Side-chain substitutions in an antibody Fv modelled against a carrier domain-containing protein

A loop glutamate, surrounded by heavy-chain contacts, is the most distinctive residue of this site on the target, a carrier domain-containing protein. All structures and binding outcomes here come from computation rather than experiment.

Target: MSTIRELLTELTGTSEYAEKLSDDTDLAASGIDSGDLVRLILLVERHTGVEITAQDMEKLSTIADYERFLADRAGSAPQPGSA

Starting Fv: VH: QVQLVQSGAEVKKPGASVKVSCKASGYTFTHFWLHWVRQAPGQGLEWMGNIGINSGRTNYAEKFKNRVTMTRDTSISTAYMELSRLRSDDTAVYYCARYDPLSEDAYWGQGTLVTVSS VL: DIVMTQSPLSLPVTPGEPASISCRSSQNLVLSEGINLLEWYLQKPGQSPQLLIYKASNRASGVPDRFSGSGSGTDFTLKISRVEAEDVGVYYCFQGLELPDTFGQGTKVEIK

Computed backbone of the complex, before any changes:
């Protein structure tokens, strides 16, 4: 499960919602309200240490957008559970 | 090669303030949150707060909320932690750190000893 | 605040023998399926803390495989399969699930 899907699971309290979303689904259109989207941003910052600015938020609509953004900040693809 | 290099040791009297600096190199300073953690002699590690370097947003531990100020100067890749109204029990090594709970790497400064004595 | 409780607080060891440190959190540290936001740090004498284990069981960069982490939820264990002289120092568990970030009290490992 990707980092964004893990955080969506924390936010919603269930993995079913996060697992059923495609990477390209607009999160705002998926049934998540604007307050939950703000909470997602805060969870992403909290757990990745990456700061997300207002300008960054304009480009973050899908799981794929968040994953690409985080990978770019890390300089590499997200690590699987290996060292 | 990520590095966090802190300012040197300080000796202060009760009631004074101290401002510790933390200079970052080897990564894009403005992309990440930075933490401040202290350690009193012979004691454990205590989180004081963090700062989002780009925005300047902060979260402070309740214990320090009325006495700590965390800032940064992005033009010189430097973060600051200022603790006011110092007491003898503020004697500690103060660390800056870049870490997150999902990463295989954590980066800590060398620590800054602040001694508060009457 | 999530309280992290370690035991023992002092652990004298004989080189070559195994060592085990427990950490209990006051709240469940699960982020999602199998992901526990629990870390172990080692602080060697005179040094800054260094990350040993993240996500409860993953070794950090460059950490020898004699270190292993296990556990989930609220109960976690760090094991050193064969203690070496360089392993002396204070071990801290750490939770990164909720602010404020909190550490256990530390377990001092020393050669007896």
């Amino acid at each position: 499960m990707s980092t964004i899907r893990e955080l969506l699971t924390e936010l919603t309290g269930t993995s079913e919602y996060a697992e059923k979303l495609s990477d390209d689904t607009d999160l705002a259109a998926s049934g998540i309200d604007s307050g939950d989207l703000v909470r997602l941003i805060l969870l992403v910052e909290r757990h990745t240490g990456v700061e997300i600015t207002a300008q960054d938020m304009e480009k973050l609509s899908t799981i794929a957008d968040y994953e690409r953004f985080l990978a770019d900040r890390a300089g590499s693809a997200p690590q699987p559970g290996s060292a | 090669q990520v590095q966090l290099v802190q300012s040197g040791a300080e000796v202060k009297k009760p009631g004074a303030s101290v401002k510790v600096s933390c200079k970052a190199s080897g990564y894009t300073f403005t992309h990440f949150w930075l933490h401040w953690v202290r350690q009193a002699p012979g004691q454990g590690l205590e989180w004081m707060g963090n700062i989002g370097i780009n925005s300047g947003r902060t979260n402070y531990a309740e214990k320090f909320k009325n006495r700590v100020t965390m800032t940064r100067d992005t033009s010189i890749s430097t973060a600051y932690m200022e603790l006011s109204r110092l007491r003898s029990d503020d004697t500690a090594v103060y660390y800056c750190a870049r870490y997150d709970p999902l990463s295989e790497d954590a980066y800590w400064g060398q620590g800054t000893l602040v001694t508060v004595s009457s | 605040d999530i309280v992290m409780t370690q035991s023992p607080l002092s652990l004298p060891v004989t080189p070559g023998e195994p060592a085990s440190i427990s950490c209990r959190s006051s709240q469940n540290l699960v982020l999602s399926e199998g992901i526990n936001l629990l870390e172990w740090y080692l602080q060697k004498p005179g040094q800054s803390p260094q990350l040993l284990i993240y996500k409860a069981s993953n070794r950090a960069s460059g950490v020898p495989d004699r270190f292993s982490g296990s556990g989930s939820g609220t109960d976690f264990t760090l094991k050193i399969s064969r203690v070496e002289a360089e392993d002396v120092g204070v071990y801290y568990c750490f939770q990164g699930l909720e602010l404020p970030d909190t550490f256990g009290q530390g377990t001092k490992v020393e050669i007896k």

Numbering is sequential along each chain. Antibody residues are marked heavy or light, and unmarked residues are the target's. Initially, heavy CDR1 and CDR2 meet that glutamate, Glu51, while heavy CDR3 and the light chain cover the helical residues Arg46 and His47. Each step modifies the baseline, the best design so far.

Step 1. Serine replaces heavy Asp100, which rests against Thr48, and phenylalanine replaces light Leu31, which contacts Leu7, Glu10 and His47. When both are introduced, predicted binding improves, and they enter the baseline. The serine hydrogen-bonds to the His47 and Thr48 backbone, and the ring covers Glu6, Leu7 and His47. A hydroxyl probably suits this backbone better than a carboxylate, though either substitution may be responsible.

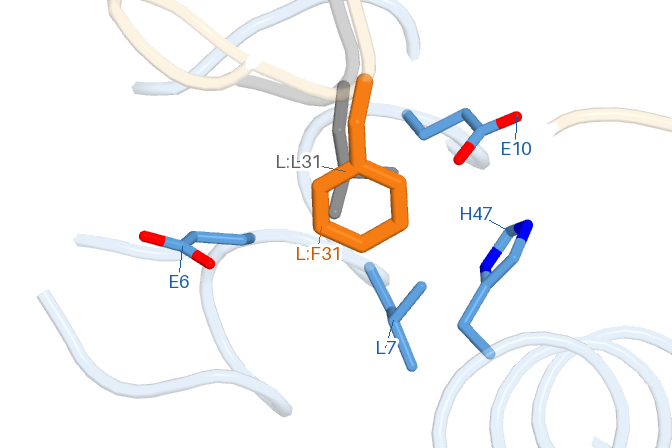
Phenylalanine (orange) in place of light Leu31 (gray), with target Glu6, Leu7, Glu10 and His47 (blue). Here and below, any dashes link polar atoms that lie close in one sampled model; the text goes by what most predictions agree on, which may be fewer bonds.

Step 2. Consider isoleucine in place of heavy Gly52, which grazes Glu51, and arginine in place of heavy Tyr99, which grazes Gly49. Predicted affinity falls sharply. No reliable complex emerges, so crowding is only a possible explanation.

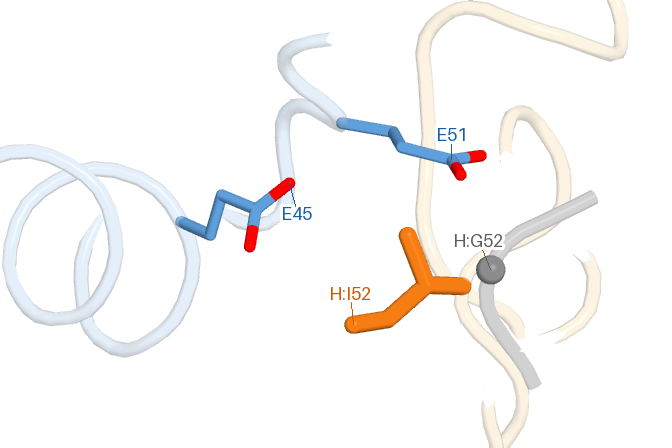
Heavy Ile52 overlaid on the baseline pose, with Glu45 and Glu51.

Step 3. Phenylalanine replaces light Leu37, which contacts His47, and glycine replaces light Asp101, which salt-bridges Arg46. The computed effect is a probable impairment. The ring retains His47, but the bridge disappears and the pose shifts, bringing light Glu33 near Glu19, where repulsion may add to the cost.

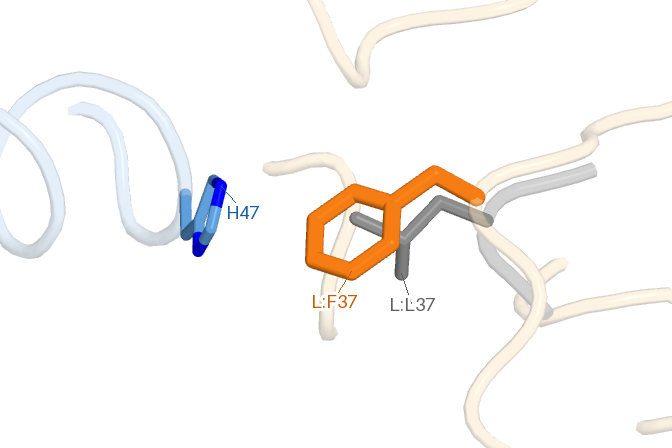
Light Phe37 with His47.

Step 4. Tyrosines replace heavy Arg57, which salt-bridges Glu45 and Glu51, and heavy Leu102, which contacts His47. The model suggests lower affinity. Heavy Tyr102 gains a hydrogen bond to Glu6 but loses its backbone bond to His47. Heavy Tyr57 makes no lasting contact, and the lost charge pairing plausibly matters.

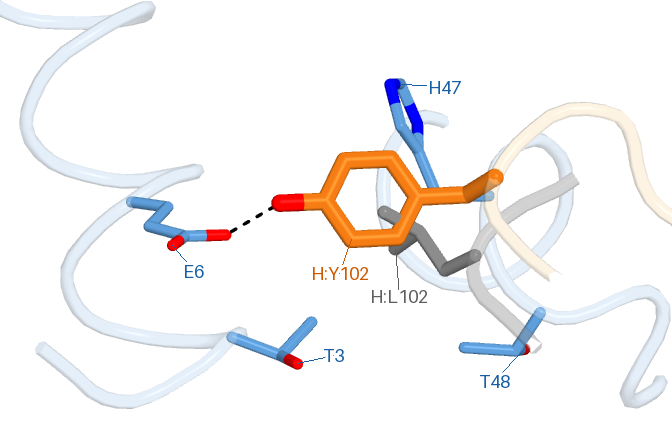
Heavy Tyr102 with Thr3, Glu6, His47 and Thr48.

Step 5. Tyrosine replaces light Phe31, which covers Glu6, Leu7 and His47, and phenylalanine replaces light Asp101, the partner of Arg46. With both introduced, predicted binding is essentially unchanged, and the baseline stands. Tyrosine keeps the same contacts, while phenylalanine lies against Arg46, perhaps offsetting the lost salt bridge.

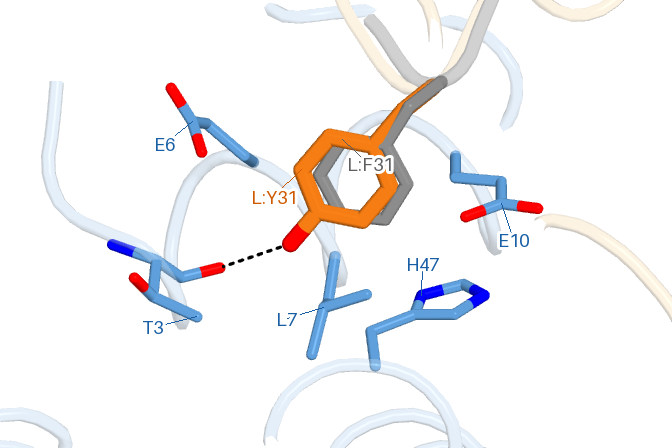
Light Tyr31 with Thr3, Glu6, Leu7, Glu10 and His47.

Step 6. Consider arginine in place of heavy Gly52 and phenylalanine in place of heavy Tyr99, which skim Glu51 and Gly49 respectively. Predicted affinity drops greatly. The arginine salt-bridges Glu45, but heavy Trp33 and heavy Ser55 lose contacts with Glu51, suggesting that its bulk displaces its neighbours.

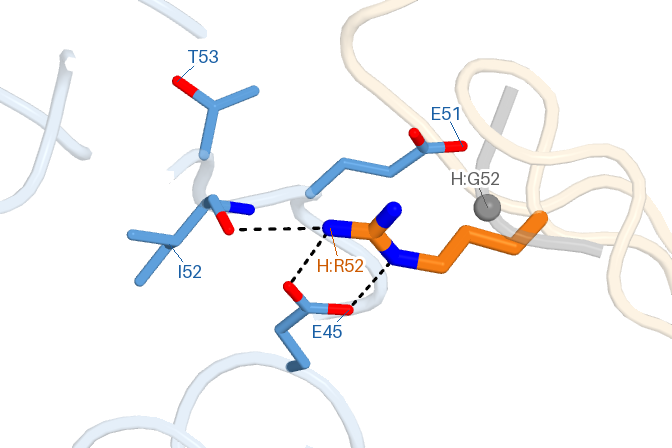
Heavy Arg52 with Glu45, Glu51, Ile52 and Thr53.

Step 7. Asparagine replaces heavy Trp33, which lies across Glu45 and Glu51 and shares a backbone bond with Gly49. Tyrosine replaces light Leu37, beside His47. The computed effect is a probable severe impairment. The binding geometry becomes uncertain, possibly because asparagine cannot match the indole's broad surface.

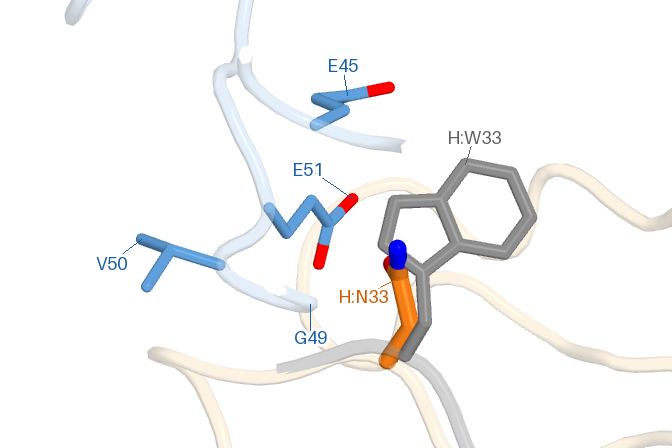
Heavy Asn33 with Glu45, Gly49, Val50 and Glu51.

Step 8. Serines replace heavy Asn54, which touches Thr53 and bonds through its backbone to Glu51, and light Gly96, whose backbone bonds to Arg46. The model suggests higher affinity, and both join the baseline. These bonds persist, heavy Arg57 reaches the Ile52 backbone, and light Leu97 meets His47. The Thr53 contact lapses, as do those of heavy Ser100 and light Leu37 with His47. The loops may settle more favourably, but neither serine can be credited alone.

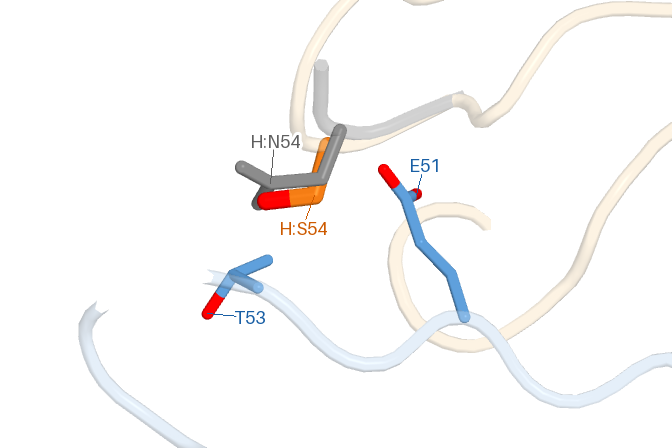
Heavy Ser54 with Glu51 and Thr53.

Step 9. Arginine replaces heavy Ile53, whose backbone bonds to Glu51, and asparagine replaces light Ile35, which brushes Glu6. When both are introduced, predicted binding weakens greatly. The backbone bond survives and the asparagine hydrogen-bonds to Glu6, but heavy Arg57 loses its Glu51 salt bridge, perhaps disturbed by the added positive charge.

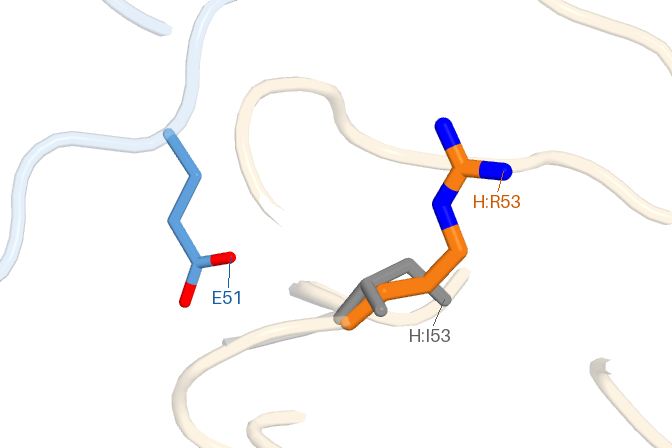
Heavy Arg53 with Glu51.

Step 10. Consider proline in place of heavy Phe32, which contacts Val50 and Arg73, and phenylalanine in place of heavy Leu102, against His47. Predicted affinity is far lower, with no dependable pose. Proline may distort a stretch whose backbone pairs with Gly49 and Glu51.

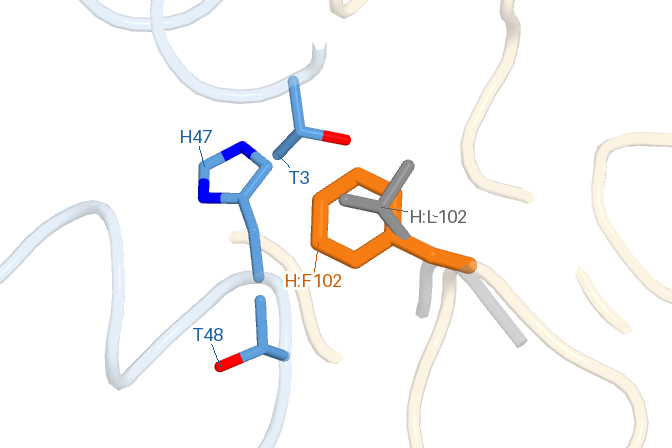
Heavy Phe102 overlaid on the baseline pose, with Thr3, His47 and Thr48.

Step 11. Serine replaces heavy Trp33, which now also hydrogen-bonds to Glu45, and histidine replaces heavy Ser54, a backbone partner of Glu51. A large impairment is the computed expectation. The antibody cannot be placed reliably, and losing the indole is a plausible cause.

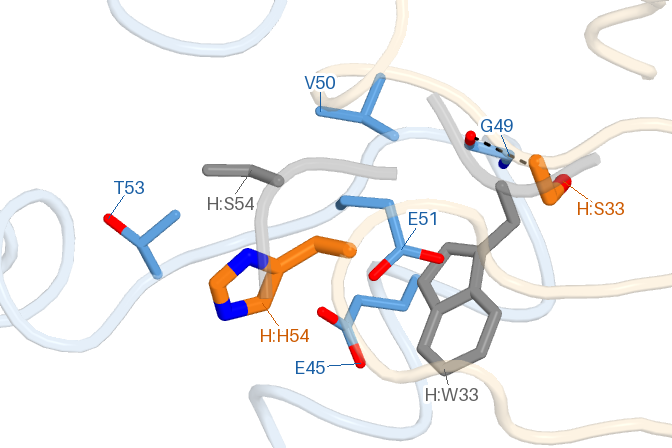
Heavy Ser33 and heavy His54 with Glu45, Gly49, Val50, Glu51 and Thr53.

Step 12. Serine replaces heavy Thr28, which brushes Ser82, and lysine replaces heavy Gly52, near Glu51. The model suggests much lower affinity. The lysine salt-bridges Glu45, but hydrogen bonds from heavy Trp33 to Glu45 and heavy Ser55 to Glu51 vanish. Complementary charge apparently cannot repay that disruption.

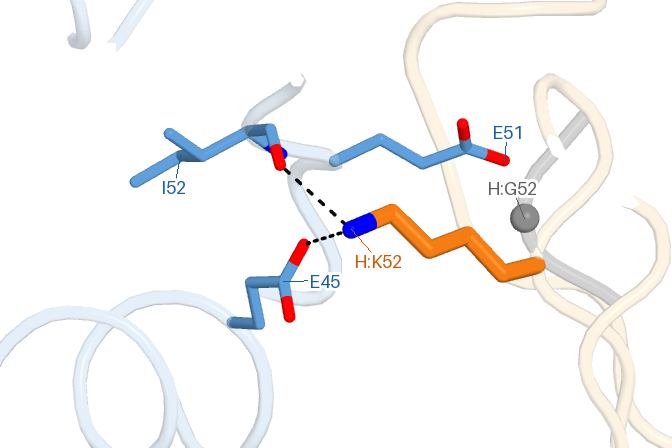
Heavy Lys52 with Glu45, Glu51 and Ile52.

Step 13. Lysine replaces heavy Arg57, which engages Glu45, Glu51 and Ile52, and glutamine replaces light Ser96, a backbone partner of Arg46. With both introduced, predicted binding weakens. Glutamine keeps the backbone bond, but lysine holds no stable contact, suggesting that arginine's reach and branched head matter beyond charge.

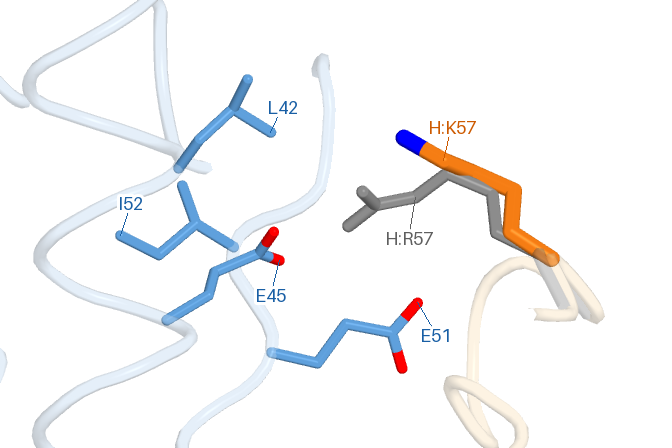
Heavy Lys57 with Leu42, Glu45, Glu51 and Ile52.

Step 14. Consider leucine in place of heavy Thr28 and asparagine in place of heavy Gly52, which graze Ser82 and Glu51 respectively. Predicted affinity falls steeply, and the pose is unresolved. Even a modest side chain may overfill the space beside Glu51.

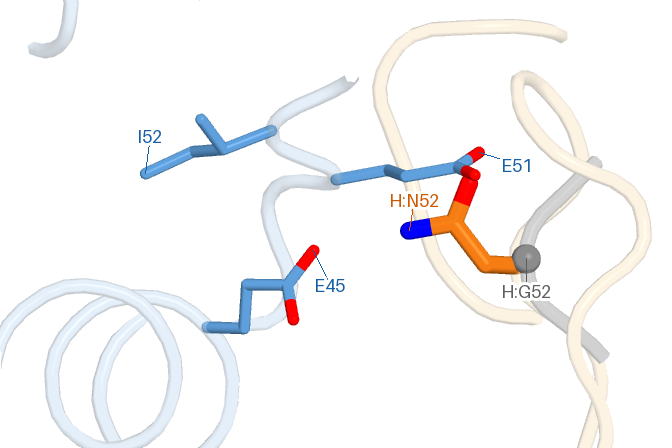
Heavy Asn52 overlaid on the baseline pose, with Glu45, Glu51 and Ile52.

Step 15. Serine replaces heavy Pro101, which rests on Arg46 and His47, and glutamine replaces light Asp101, which salt-bridges Arg46. The computed effect is a probable impairment. The serine gains a backbone bond with His47, but glutamine scarcely reaches Arg46, and light Leu99 leaves it. Uncovering Arg46 likely contributes.

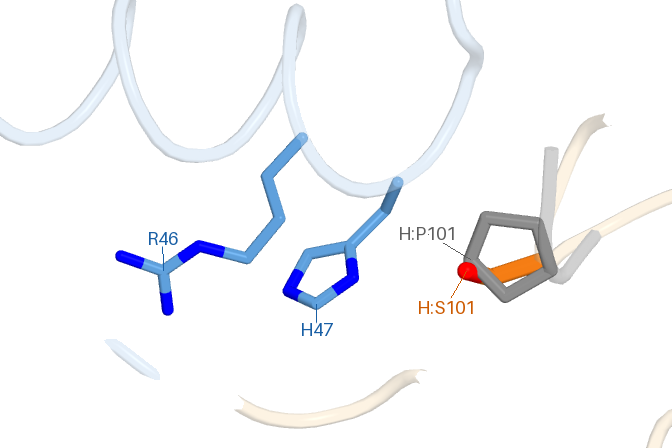
Heavy Ser101 with Arg46 and His47.

Step 16. Asparagine replaces heavy Ser100, which bonds to the Thr48 backbone, and glycine replaces heavy Pro101, against Arg46 and His47. The model suggests lower affinity. Asparagine preserves the bond, but glycine only skims His47, and heavy Leu102 loses its backbone bond there. Reduced packing and a looser loop may explain this.

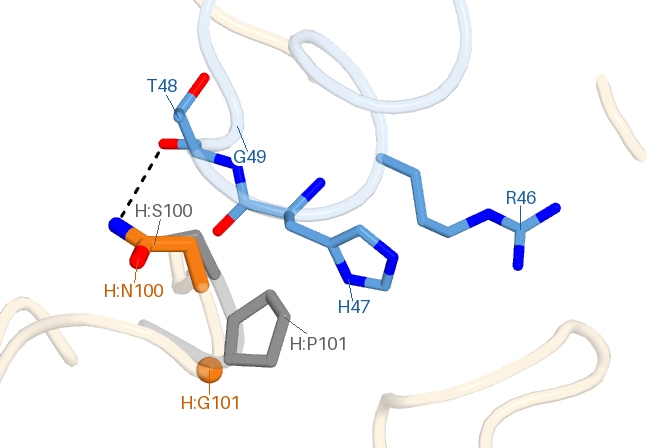
Heavy Asn100 and heavy Gly101 with Arg46, His47, Thr48 and Gly49.

Step 17. Tyrosine replaces heavy Phe32, against Val50 and Arg73, and leucine replaces heavy Trp33, across Glu45 and Glu51. When both are introduced, predicted binding weakens greatly. Tyrosine trades packing against Arg73 for a bond to its backbone. Leucine still touches both glutamates but cannot hydrogen-bond to Glu45, which may explain only part of so large a loss.

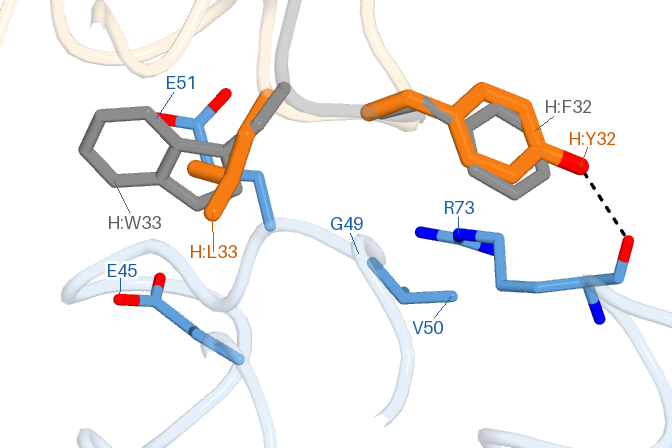
Heavy Tyr32 and heavy Leu33 with Glu45, Gly49, Val50, Glu51 and Arg73.

Step 18. Consider asparagine in place of heavy Trp33, which engages Glu45, Gly49 and Glu51, and arginine in place of light Ser32, which touches Glu6. Predicted affinity is far lower. No trustworthy pose remains to interpret, though the missing indole is again suspect.

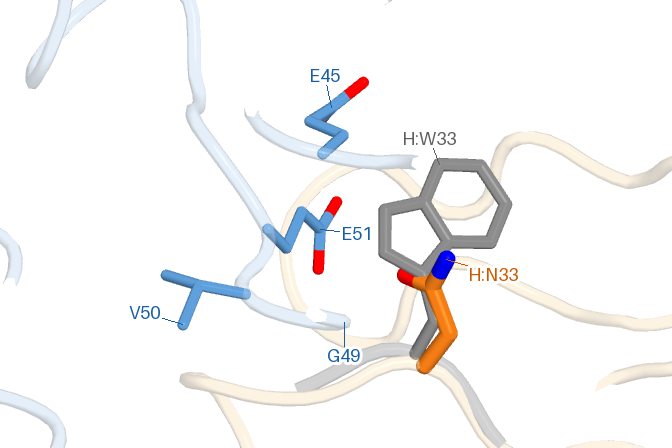
Heavy Asn33 overlaid on the baseline pose, with Glu45, Gly49, Val50 and Glu51.

The best design overall is the step 8 baseline, carrying heavy Ser54, heavy Ser100, light Phe31 and light Ser96. Its interface is confidently modelled, and its predicted binding far exceeds that of the starting Fv.

Final Fv: VH: QVQLVQSGAEVKKPGASVKVSCKASGYTFTHFWLHWVRQAPGQGLEWMGNIGISSGRTNYAEKFKNRVTMTRDTSISTAYMELSRLRSDDTAVYYCARYSPLSEDAYWGQGTLVTVSS VL: DIVMTQSPLSLPVTPGEPASISCRSSQNLVFSEGINLLEWYLQKPGQSPQLLIYKASNRASGVPDRFSGSGSGTDFTLKISRVEAEDVGVYYCFQSLELPDTFGQGTKVEIK

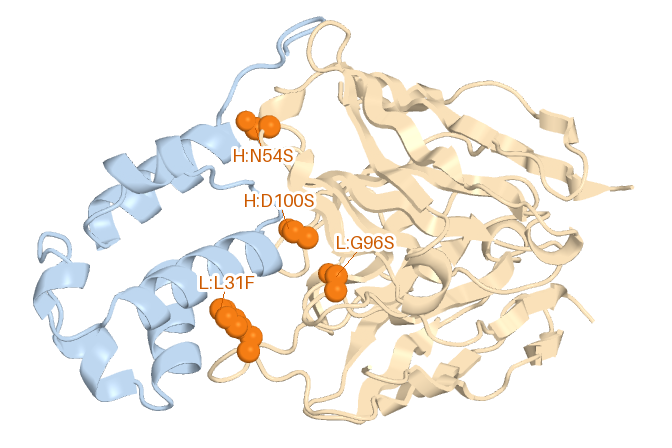
The final complex, with the target pale blue, the antibody pale orange and the substituted side chains as orange spheres.

Around Glu45 and Glu51, the predictions favour a broad, hydrogen-bonding tryptophan at heavy 33, glycine at heavy 52 and arginine at heavy 57, with the backbone of heavy 53 to 55 free to grip Glu51 and heavy Phe32 against Val50. From Arg46 to Thr48, they favour a small neutral hydrogen-bond donor at heavy 100, followed by proline and leucine. An aromatic ring at light 31 suits Leu7 and His47, and light 101 appears to need a side chain that engages Arg46, whether by charge or by packing. Serines are favoured together at heavy 54 and light 96.

The predictions disfavour shrinking heavy 33, adding a side chain at heavy 52, uncovering Arg46, or crowding extra positive charge beside the glutamates. Because every substitution is tested alongside another, these preferences for individual positions remain inferences.